The target was a bacterial protein containing a polymerase nucleotidyl transferase domain.

Target sequence: MIMLIEKNKTHLEELCKKYHVQKLELFGSAVTNNFDPANSDLDFLVQFQPLNQGELFAFYFDFLNDLRSLFGLKIDLITLESVNNPHLKIAIAPQRKTLYAA

The binder was a nanobody, numbered here sequentially along its chain and not by an antibody scheme.

Starting sequence: QVKLEESGGGLVQAGGSLRLSCAASERISRDYYDAWFRQAPGAEREFVAVISWSEGDTYYADSVKGRFTISRDNAKVTVYLQMNNLKREDTAVYFCAVLIPYEYGGIFSFKEYWGQGTQVTVSS

Folding the sequences together gives this model.
């Protein structure tokens, strides 16, 4: 799993800059020993730099579509822009790996 | 399961106008977004316009601002994209989408429903 990310790291960083990403984290099966590329999603948690709601929507989907093209896998992209919920962060936090920070 | 059916595509001269329609198979009883995306040959699918269910707020990609208008007829469960002053670079397959926020404790993602697309070709 890490090898797929490392092979594409330069392009991933270019996408993060293009879409004003503040922080991008990998979580889910990709950061555990259970990843199966044939049947697993790549799960990303994204925080964007400050954007208005229309910009957030456009950048979210354009980033999502570019990630799908980059990796050729099913992508789940999750954002925390609207709500801070510490219990939800705990539920997805135990195994996360930071891939990009601006 | 929401099914989306686009119509109104076709061949149009540069400077012309076209109106796309997207009919949904059923009403959605919660907040969601209606959107248009497009994909030109050899390019990635890109955002065009979005309208929110609850307030009717709209947002447009910079490349179409002032030329395209998204609107909705709630009685017909139909979304429109009015495209004016069309340019050759607007040539693409246009996809409508219904995007339903997936909310679990404030994390947002979307359940995505997509149409099959309608071709818009702008000639010189």
């Amino acid at each position: 799993m890490i090898m797929l990310i490392e092979k594409n790291k330069t392009h991933l960083e270019e996408l993060c800059k293009k879409y004003h990403v503040q922080k991008l984290e990998l979580f889910g099966s990709a950061v555990t020993n259970n990843f199966d590329p044939a049947n697993s999603d790549l799960d990303f948690l994204v925080q964007f730099q400050p954007l208005n709601q229309g910009e957030l929507f456009a950048f979210y989907f354009d980033f999502l579509n570019d990630l799908r093209s980059l990796f050729g896998l099913k992508i789940d992209l999750i954002t925390l822009e609207s709500v801070n919920n510490p219990h939800l962060k705990i539920a997805i936090a135990p195994q996360r790996k930071t891939l990009y920070a601006a | 399961q929401v099914k989306l059916e686009e119509s109104g595509g076709g061949l149009v001269q540069a400077g012309g106008s076209l109106r796309l329609s997207c009919a949904a198979s059923e009403r959605i009883s919660r907040d969601y977004y209606d959107a248009w995306f497009r994909q030109a040959p050899g390019a990635e699918r890109e955002f065009v316009a979005v309208i929110s269910w609850s307030e009717g707020d709209t947002y447009y990609a910079d490349s179409v601002k002032g030329r395209f208008t998204i609107s909705r007829d709630n009685a017909k469960v139909t979304v429109y994209l009015q495209m004016n002053n069309l340019k050759r670079e607007d040539t693409a397959v246009y996809f409508c989408a219904v995007l339903i926020p997936y909310e679990y404790g404030g994390i947002f993602s979307f359940k995505e429903y997509w149409g099959q697309g309608t071709q818009v070709t702008v000639s010189s």

The site on the target included a helical stretch bearing the aromatic residues F57, Y60 and F61, a strand from L77 to L80, the acidic loop residue E81, and the nonpolar L88 and I92. All structures and outcomes below were computed by a model that predicts structure, so real binding may differ. Each trial altered the running best and was compared with it.

## Trial 1

The first change, I107M, fell in CDR3, the third binding loop. The starting design could not be placed reliably on the target, so the isoleucine had no assignable contacts. The change was expected to help, and it became the running best. Methionine lay against target I78 and I92, perhaps because its flexible, nonpolar chain fitted there more easily than isoleucine, which branches next to the backbone.

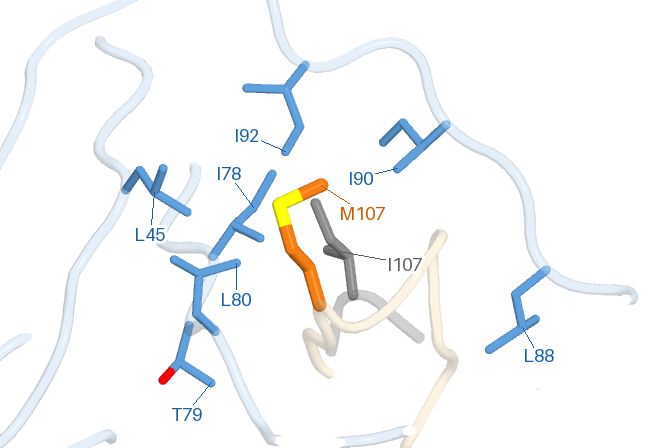
I107M near target I78, L80, L88 and I92, with the old side chain gray, the new one orange and target residues blue. Dashes in these pictures mark polar contacts in a single prediction; the text goes by what most predictions agree on, which may be fewer bonds.

## Trial 2

Y104W/M107L altered CDR3, where Y104 grazed target L88 and M107 met I78 and I92. This pair was expected to help and was carried forward. W104 rested on target I78, while L107 reached I78, L80, L88 and I92. Fuller coverage of this nonpolar patch probably outweighed a new, unfavorable approach of binder E103 to target E81, though neither change could be credited alone.

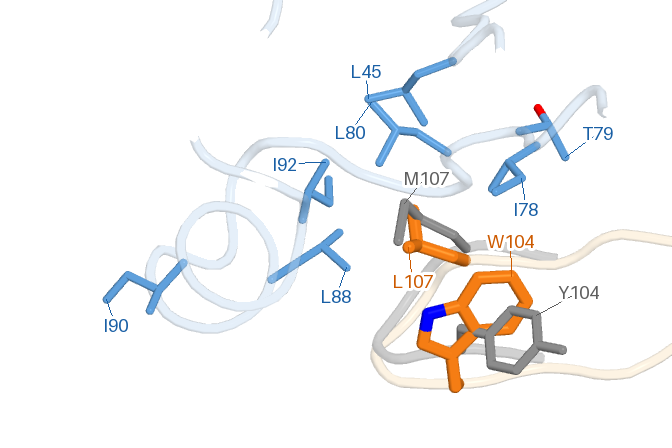
Y104W/M107L with target I78, L80, L88 and I92.

## Trial 3

Y59H/G106Y/E112P spanned CDR2 and CDR3. Binder Y59 touched target G54 and E55, G106 shared a backbone hydrogen bond with target E81, and E112 met target F61 and formed a salt bridge with R68. The combination was expected to hurt badly and was dropped. No dependable complex emerged. Tyrosine may have crowded the glycine's position, or proline may have cost the salt bridge and distorted the loop.

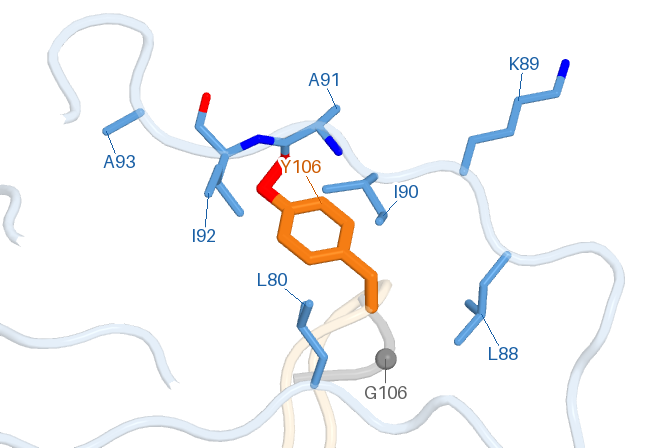
G106Y with target L80, L88 and I92.

## Trial 4

In Y59Q/L99F/G106Y, binder Y59 and G106 began with those same contacts, and L99 in CDR3 lay against target F57 and F61. These changes were expected to hurt greatly, so the running best stood. The nanobody's placement became uncertain, leaving no contacts to interpret. G106Y was a suspect because it recurred, but extra bulk at 99 or glutamine at 59 could also have mattered.

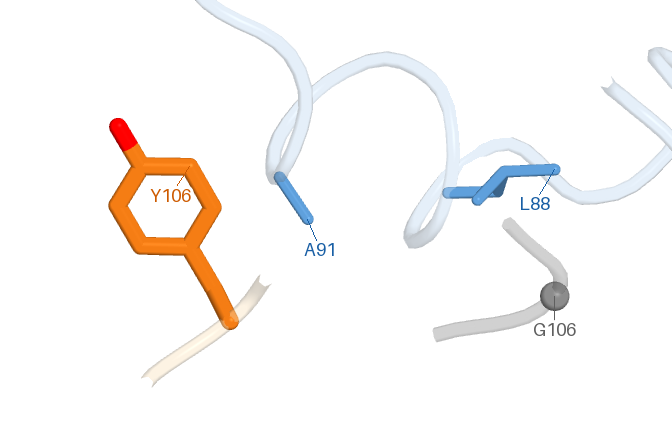
G106Y, laid onto the earlier design's pose, with target L88 and A91.

## Trial 5

L99I/F110L changed CDR3 residues facing the target helix: L99 contacted its F57 and F61, and F110 its F57, Y60 and F61. The pair was expected to hurt severely and was discarded. The model gave no trustworthy arrangement. Both replacements were still hydrophobic, which suggested that this aromatic surface needed a particular shape or size at one position or both.

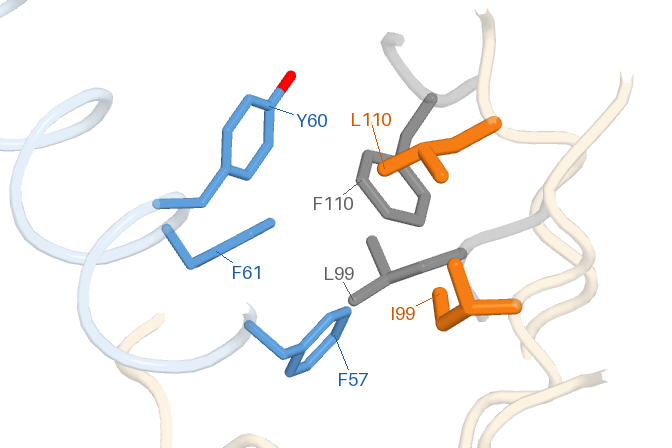
L99I/F110L with target F57, Y60 and F61.

## Trial 6

R30S/W53G/S109R made a change in each binding loop. Binder R30 and W53 had no consistent partners on the target, while S109 hydrogen-bonded to target Y60 and the L77 backbone. Expected to hurt, the set was left behind. R109 formed a salt bridge with target D76 and touched I78, and binder L107 lost target L88. That trade may have been poor, or glycine at 53 may have loosened CDR2.

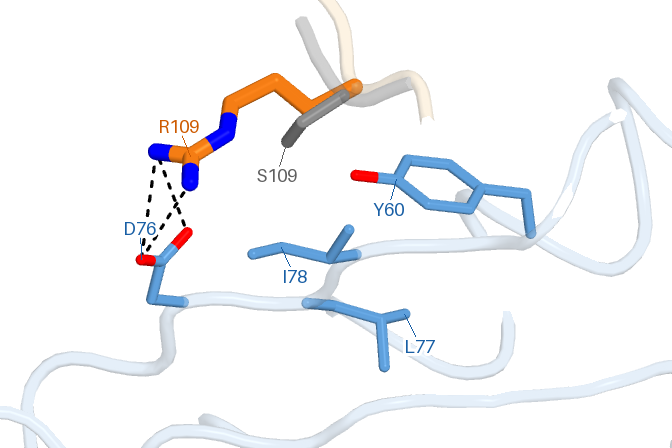
S109R with target Y60, D76, L77 and I78.

## Trial 7

Y33W/A35V enlarged CDR1 residues that both touched target F57. It was expected to hurt a great deal and was not kept. Without a reliable complex, the cause stayed uncertain. Since binder L99 and F110 also gathered around that ring, there may have been little room for added bulk.

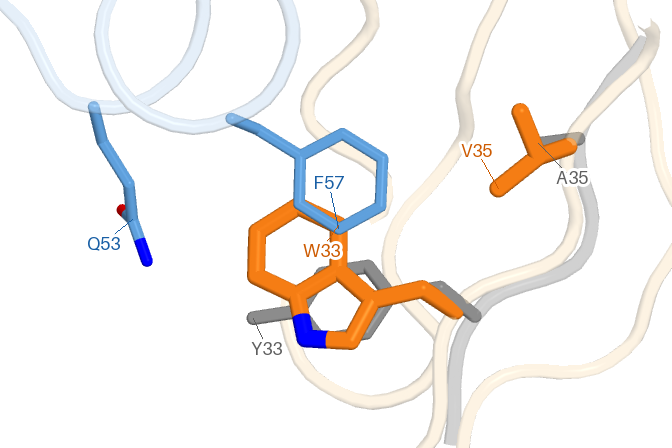
Y33W/A35V with target Q53 and F57.

## Trial 8

Next came S29D/P101K/E103S. Binder S29 in CDR1 and P101 in CDR3 made no lasting contact, while E103 sat near the similarly negative target E81. The changes were expected to help and formed the new running best. K101 made a salt bridge with E81 and S103 hydrogen-bonded to it, although binder A35 lost target F57. Replacing repulsion with attraction was the likely benefit. D29 remained without a partner, and no change was tested alone.

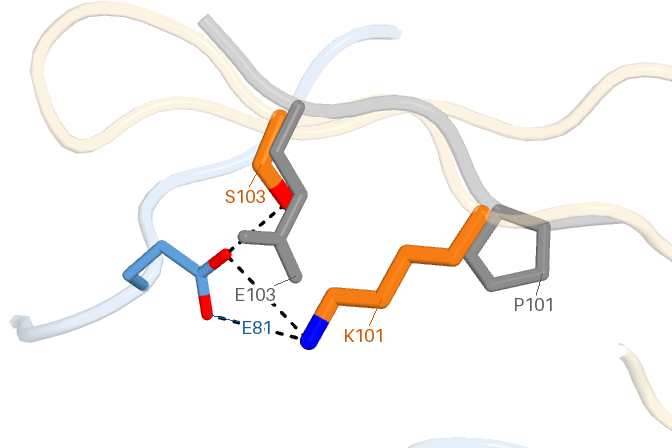
P101K/E103S with target E81.

## Trial 9

Y59S/S109H replaced the CDR2 tyrosine, now against target Q53 and G54, and the CDR3 serine, which touched target I78 and hydrogen-bonded to Y60 and the L77 backbone. This was expected to hurt, and the running best stayed. S59 only brushed its former partners, and H109 hydrogen-bonded to target D76 instead. Lost packing at 59, an awkward ring at 109, or both may have been responsible.

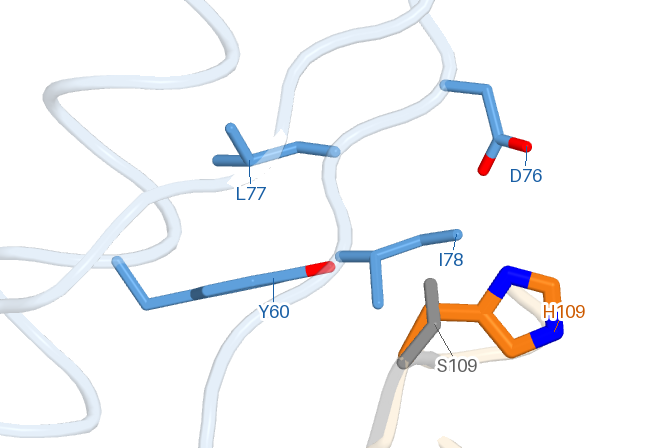
S109H with target Y60, D76, L77 and I78.

## Trial 10

Y33L/L99V/L107A shrank side chains in CDR1 and CDR3. Y33 had touched target F57, L99 target F61, and L107 target I78, L80 and I92. Together the changes were expected to hurt heavily, and none was retained. L33, V99 and framework F37 met target F57, while A107 touched only target L88. Binder F47 and S109 lost their hydrogen bonds to the target, suggesting that the interface shifted around the smaller side chains.

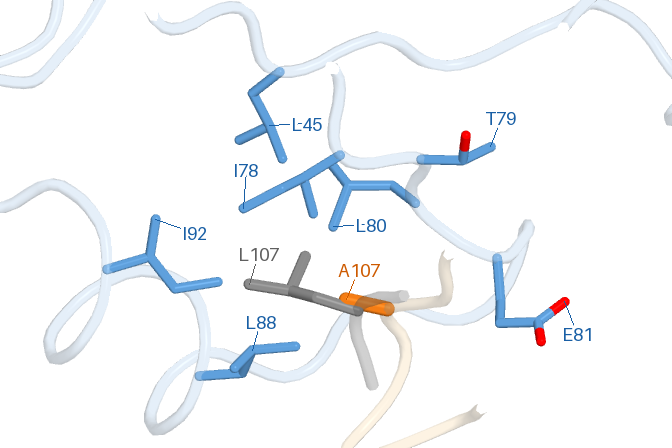
L107A with target I78, L80, L88 and I92.

## Trial 11

R30S/S52D/S109R combined changes at binder R30 and S52, neither in regular contact, with replacement of the serine beside target Y60, L77 and I78. It was expected to make little difference and was not adopted. R109 again paired with target D76 and touched I78, possibly offsetting the lost hydrogen bonds, while S30 and D52 found no partners. This cast suspicion on W53G in trial 6, although the running best had since changed.

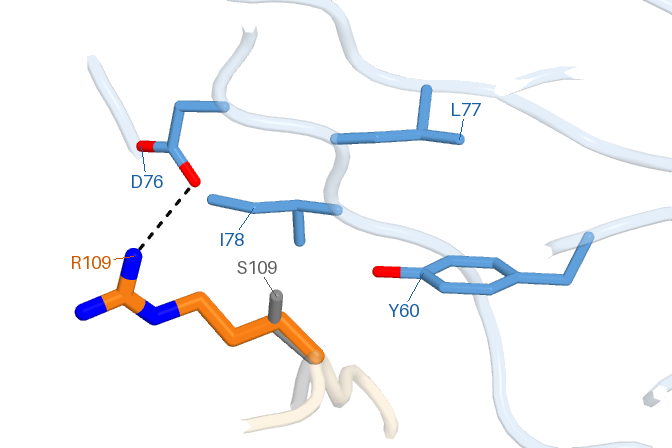
S109R beside target Y60, D76, L77 and I78.

## Trial 12

L107G/F110W removed the CDR3 side chain contacting target I78, L80 and I92 and enlarged the one contacting F57, Y60 and F61. The pair was expected to hurt sharply and was set aside. W110 kept the aromatic partners and binder A35 regained target F57, but G107 only skimmed target residues 78 to 81. Uncovering the nonpolar patch, perhaps with added loop flexibility, seemed the likelier cause.

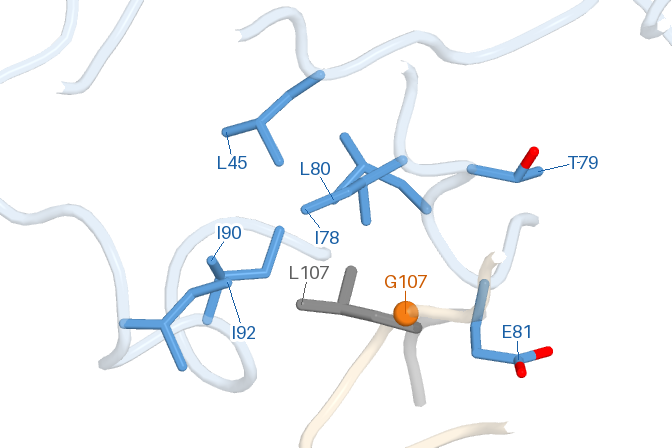
L107G with target I78, L80, E81 and I92.

## Trial 13

F108S/F110W changed both CDR3 phenylalanines. F108 touched target L56, T79, L80 and E81 and shared a backbone hydrogen bond with T79, while F110 faced the aromatic cluster. The result was expected to help, and it took over as the running best. S108 kept the backbone bond and added a hydrogen bond to target E81. W110 retained the aromatic contacts, though binder S109 lost its hydrogen bonds. A small polar residue plausibly suited the neighborhood of E81 better than a ring.

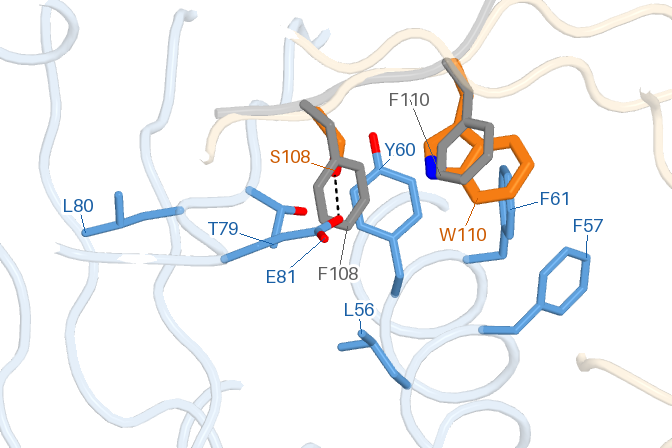
F108S/F110W with target L56, F57, Y60, F61, T79 and E81.

## Trial 14

W110M exchanged the CDR3 ring against target F57, Y60 and F61 for a flexible chain. On its own it was expected to hurt greatly, so tryptophan stayed. M110 reached only target Y60. Binder F37 and W114 picked up target F57 and F61 respectively, but binder E44 lost target D66 and S69, and binder F47 lost its hydrogen bond to D62. A broad ring at 110 apparently helped seat the whole nanobody.

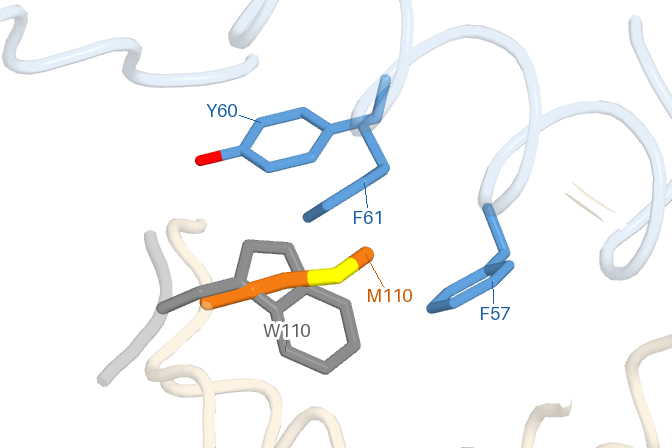
W110M with target F57, Y60 and F61.

## Trial 15

L107Y/S108D altered CDR3 neighbors: the leucine against target I78, L80 and I92, and the serine hydrogen-bonded to T79 and E81. It was expected to hurt badly and went no further. Y107 kept its partners, added target L45 and hydrogen-bonded to the I90 backbone. D108 kept the backbone bond but brought negative charge against target E81, and binder K101 lost its salt bridge. Repulsion probably outweighed the added contacts, though tyrosine's bulk could have contributed.

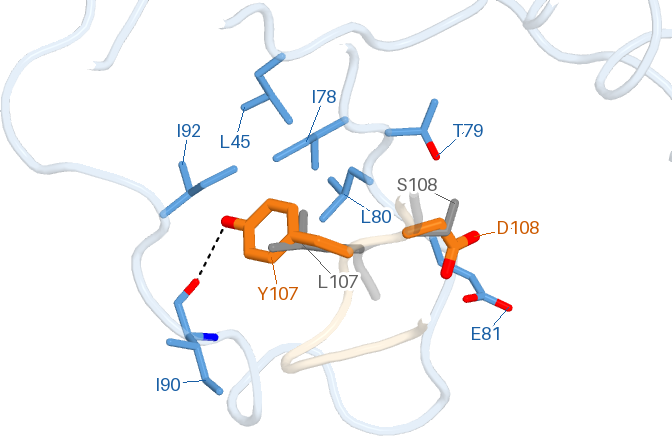
L107Y/S108D with target L45, I78, T79, E81 and I90.

## Trial 16

Y59H was tried alone in CDR2, where tyrosine touched target G54 and E55. It was expected neither to help nor to hurt appreciably, and tyrosine remained. H59 lay against target Q53 and G54, so another ring seemed adequate here. That pointed toward G106Y or E112P as the trouble in trial 3.

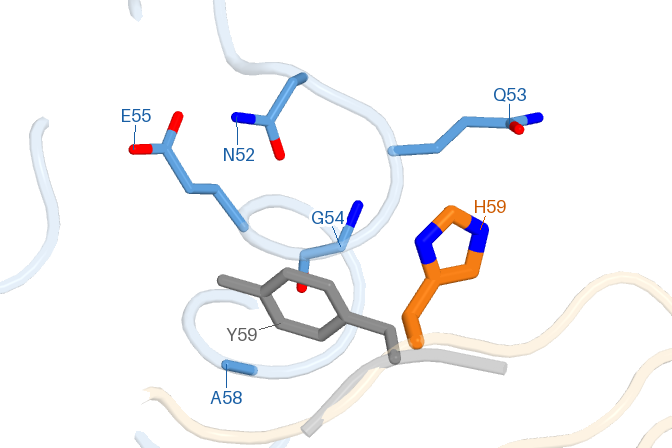
Y59H with target Q53, G54 and E55.

## Trial 17

V50N/L99T/E112I changed CDR2 and CDR3. Binder V50 touched target F57, L99 touched F57 and F61, and E112 met F61 while pairing with target R68. The set was expected to hurt severely and was rejected. No reliable placement remained to explain why. Polar groups against aromatic rings, loss of the salt bridge, or both were plausible causes.

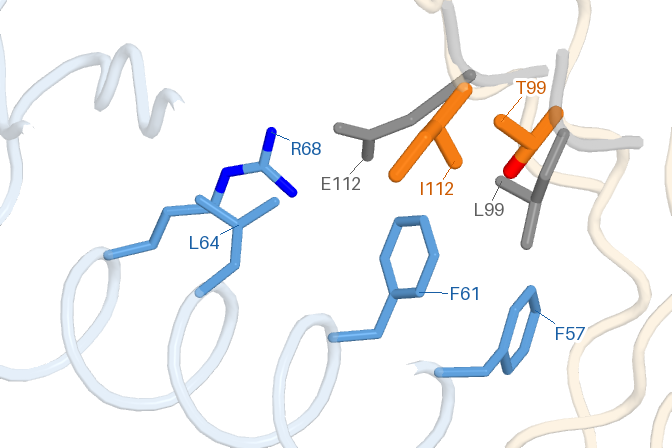
L99T/E112I, laid onto the earlier design's pose, with target F57, F61, L64 and R68.

## Trial 18

W110F restored phenylalanine in CDR3, where tryptophan contacted target F57, Y60 and F61. The reversal was expected to have little effect, and the running best kept W110. F110 met the same rings, and binder S109 regained its hydrogen bond to the target L77 backbone. Either aromatic residue appeared sufficient, implying that F108S supplied the gain in trial 13.

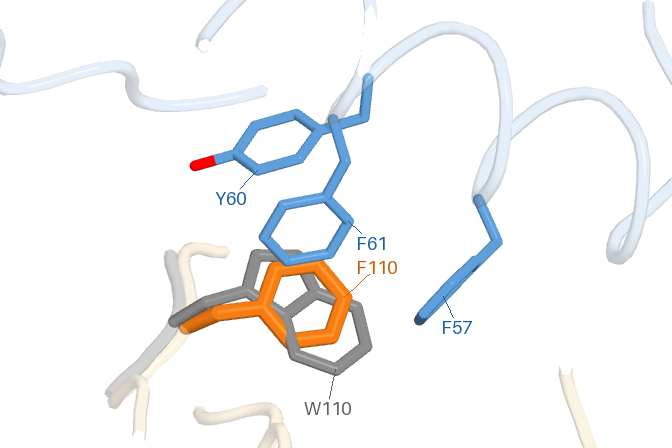
W110F with target F57, Y60 and F61.

## The final design and what the target wanted

The overall best came from trial 13 and carried S29D/P101K/E103S/Y104W/I107L/F108S/F110W. Together these changes were expected to help greatly relative to the start, and the interface was predicted with confidence.

Final sequence: QVKLEESGGGLVQAGGSLRLSCAASERIDRDYYDAWFRQAPGAEREFVAVISWSEGDTYYADSVKGRFTISRDNAKVTVYLQMNNLKREDTAVYFCAVLIKYSWGGLSSWKEYWGQGTQVTVSS

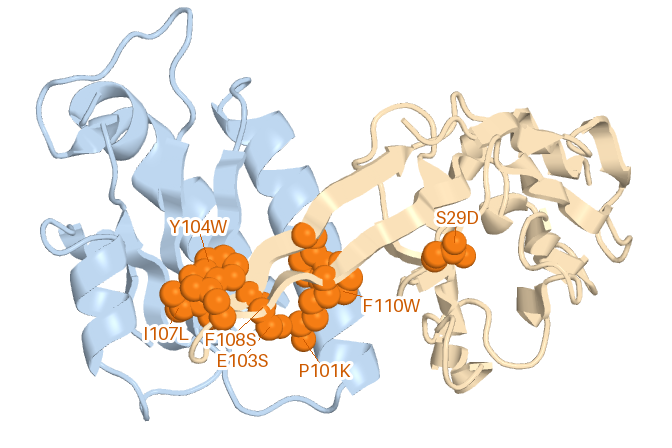
The whole final complex, with the target pale blue, the binder pale orange and side chains that differ from the start as orange spheres.

The predictions favored closely fitted hydrophobic groups around target F57, Y60 and F61. Binder position 110 needed an aromatic ring, either phenylalanine or tryptophan, supported by Y33, A35, V50, L99 and framework F37 and F47. On the patch formed by target I78, L80 and I92, the favored arrangement was leucine at binder 107 with tryptophan at 104.

Near target T79 and E81, the predictions favored backbone hydrogen bonds from binder G106 and S108, a positive charge at 101, and small, neutral polar side chains at 103 and 108. Binder E112 supplied a salt bridge to target R68, while position 59 accepted tyrosine or histidine.

The predictions argued against losing the ring at binder 110, shrinking 107 to alanine or glycine, and placing acidic residues beside target E81. They also disfavored replacing binder G106 or E112 and changing the size or polarity of the supporting residues around target F57. Except at 110, these warnings rested on combined changes, so the share of each position remained uncertain.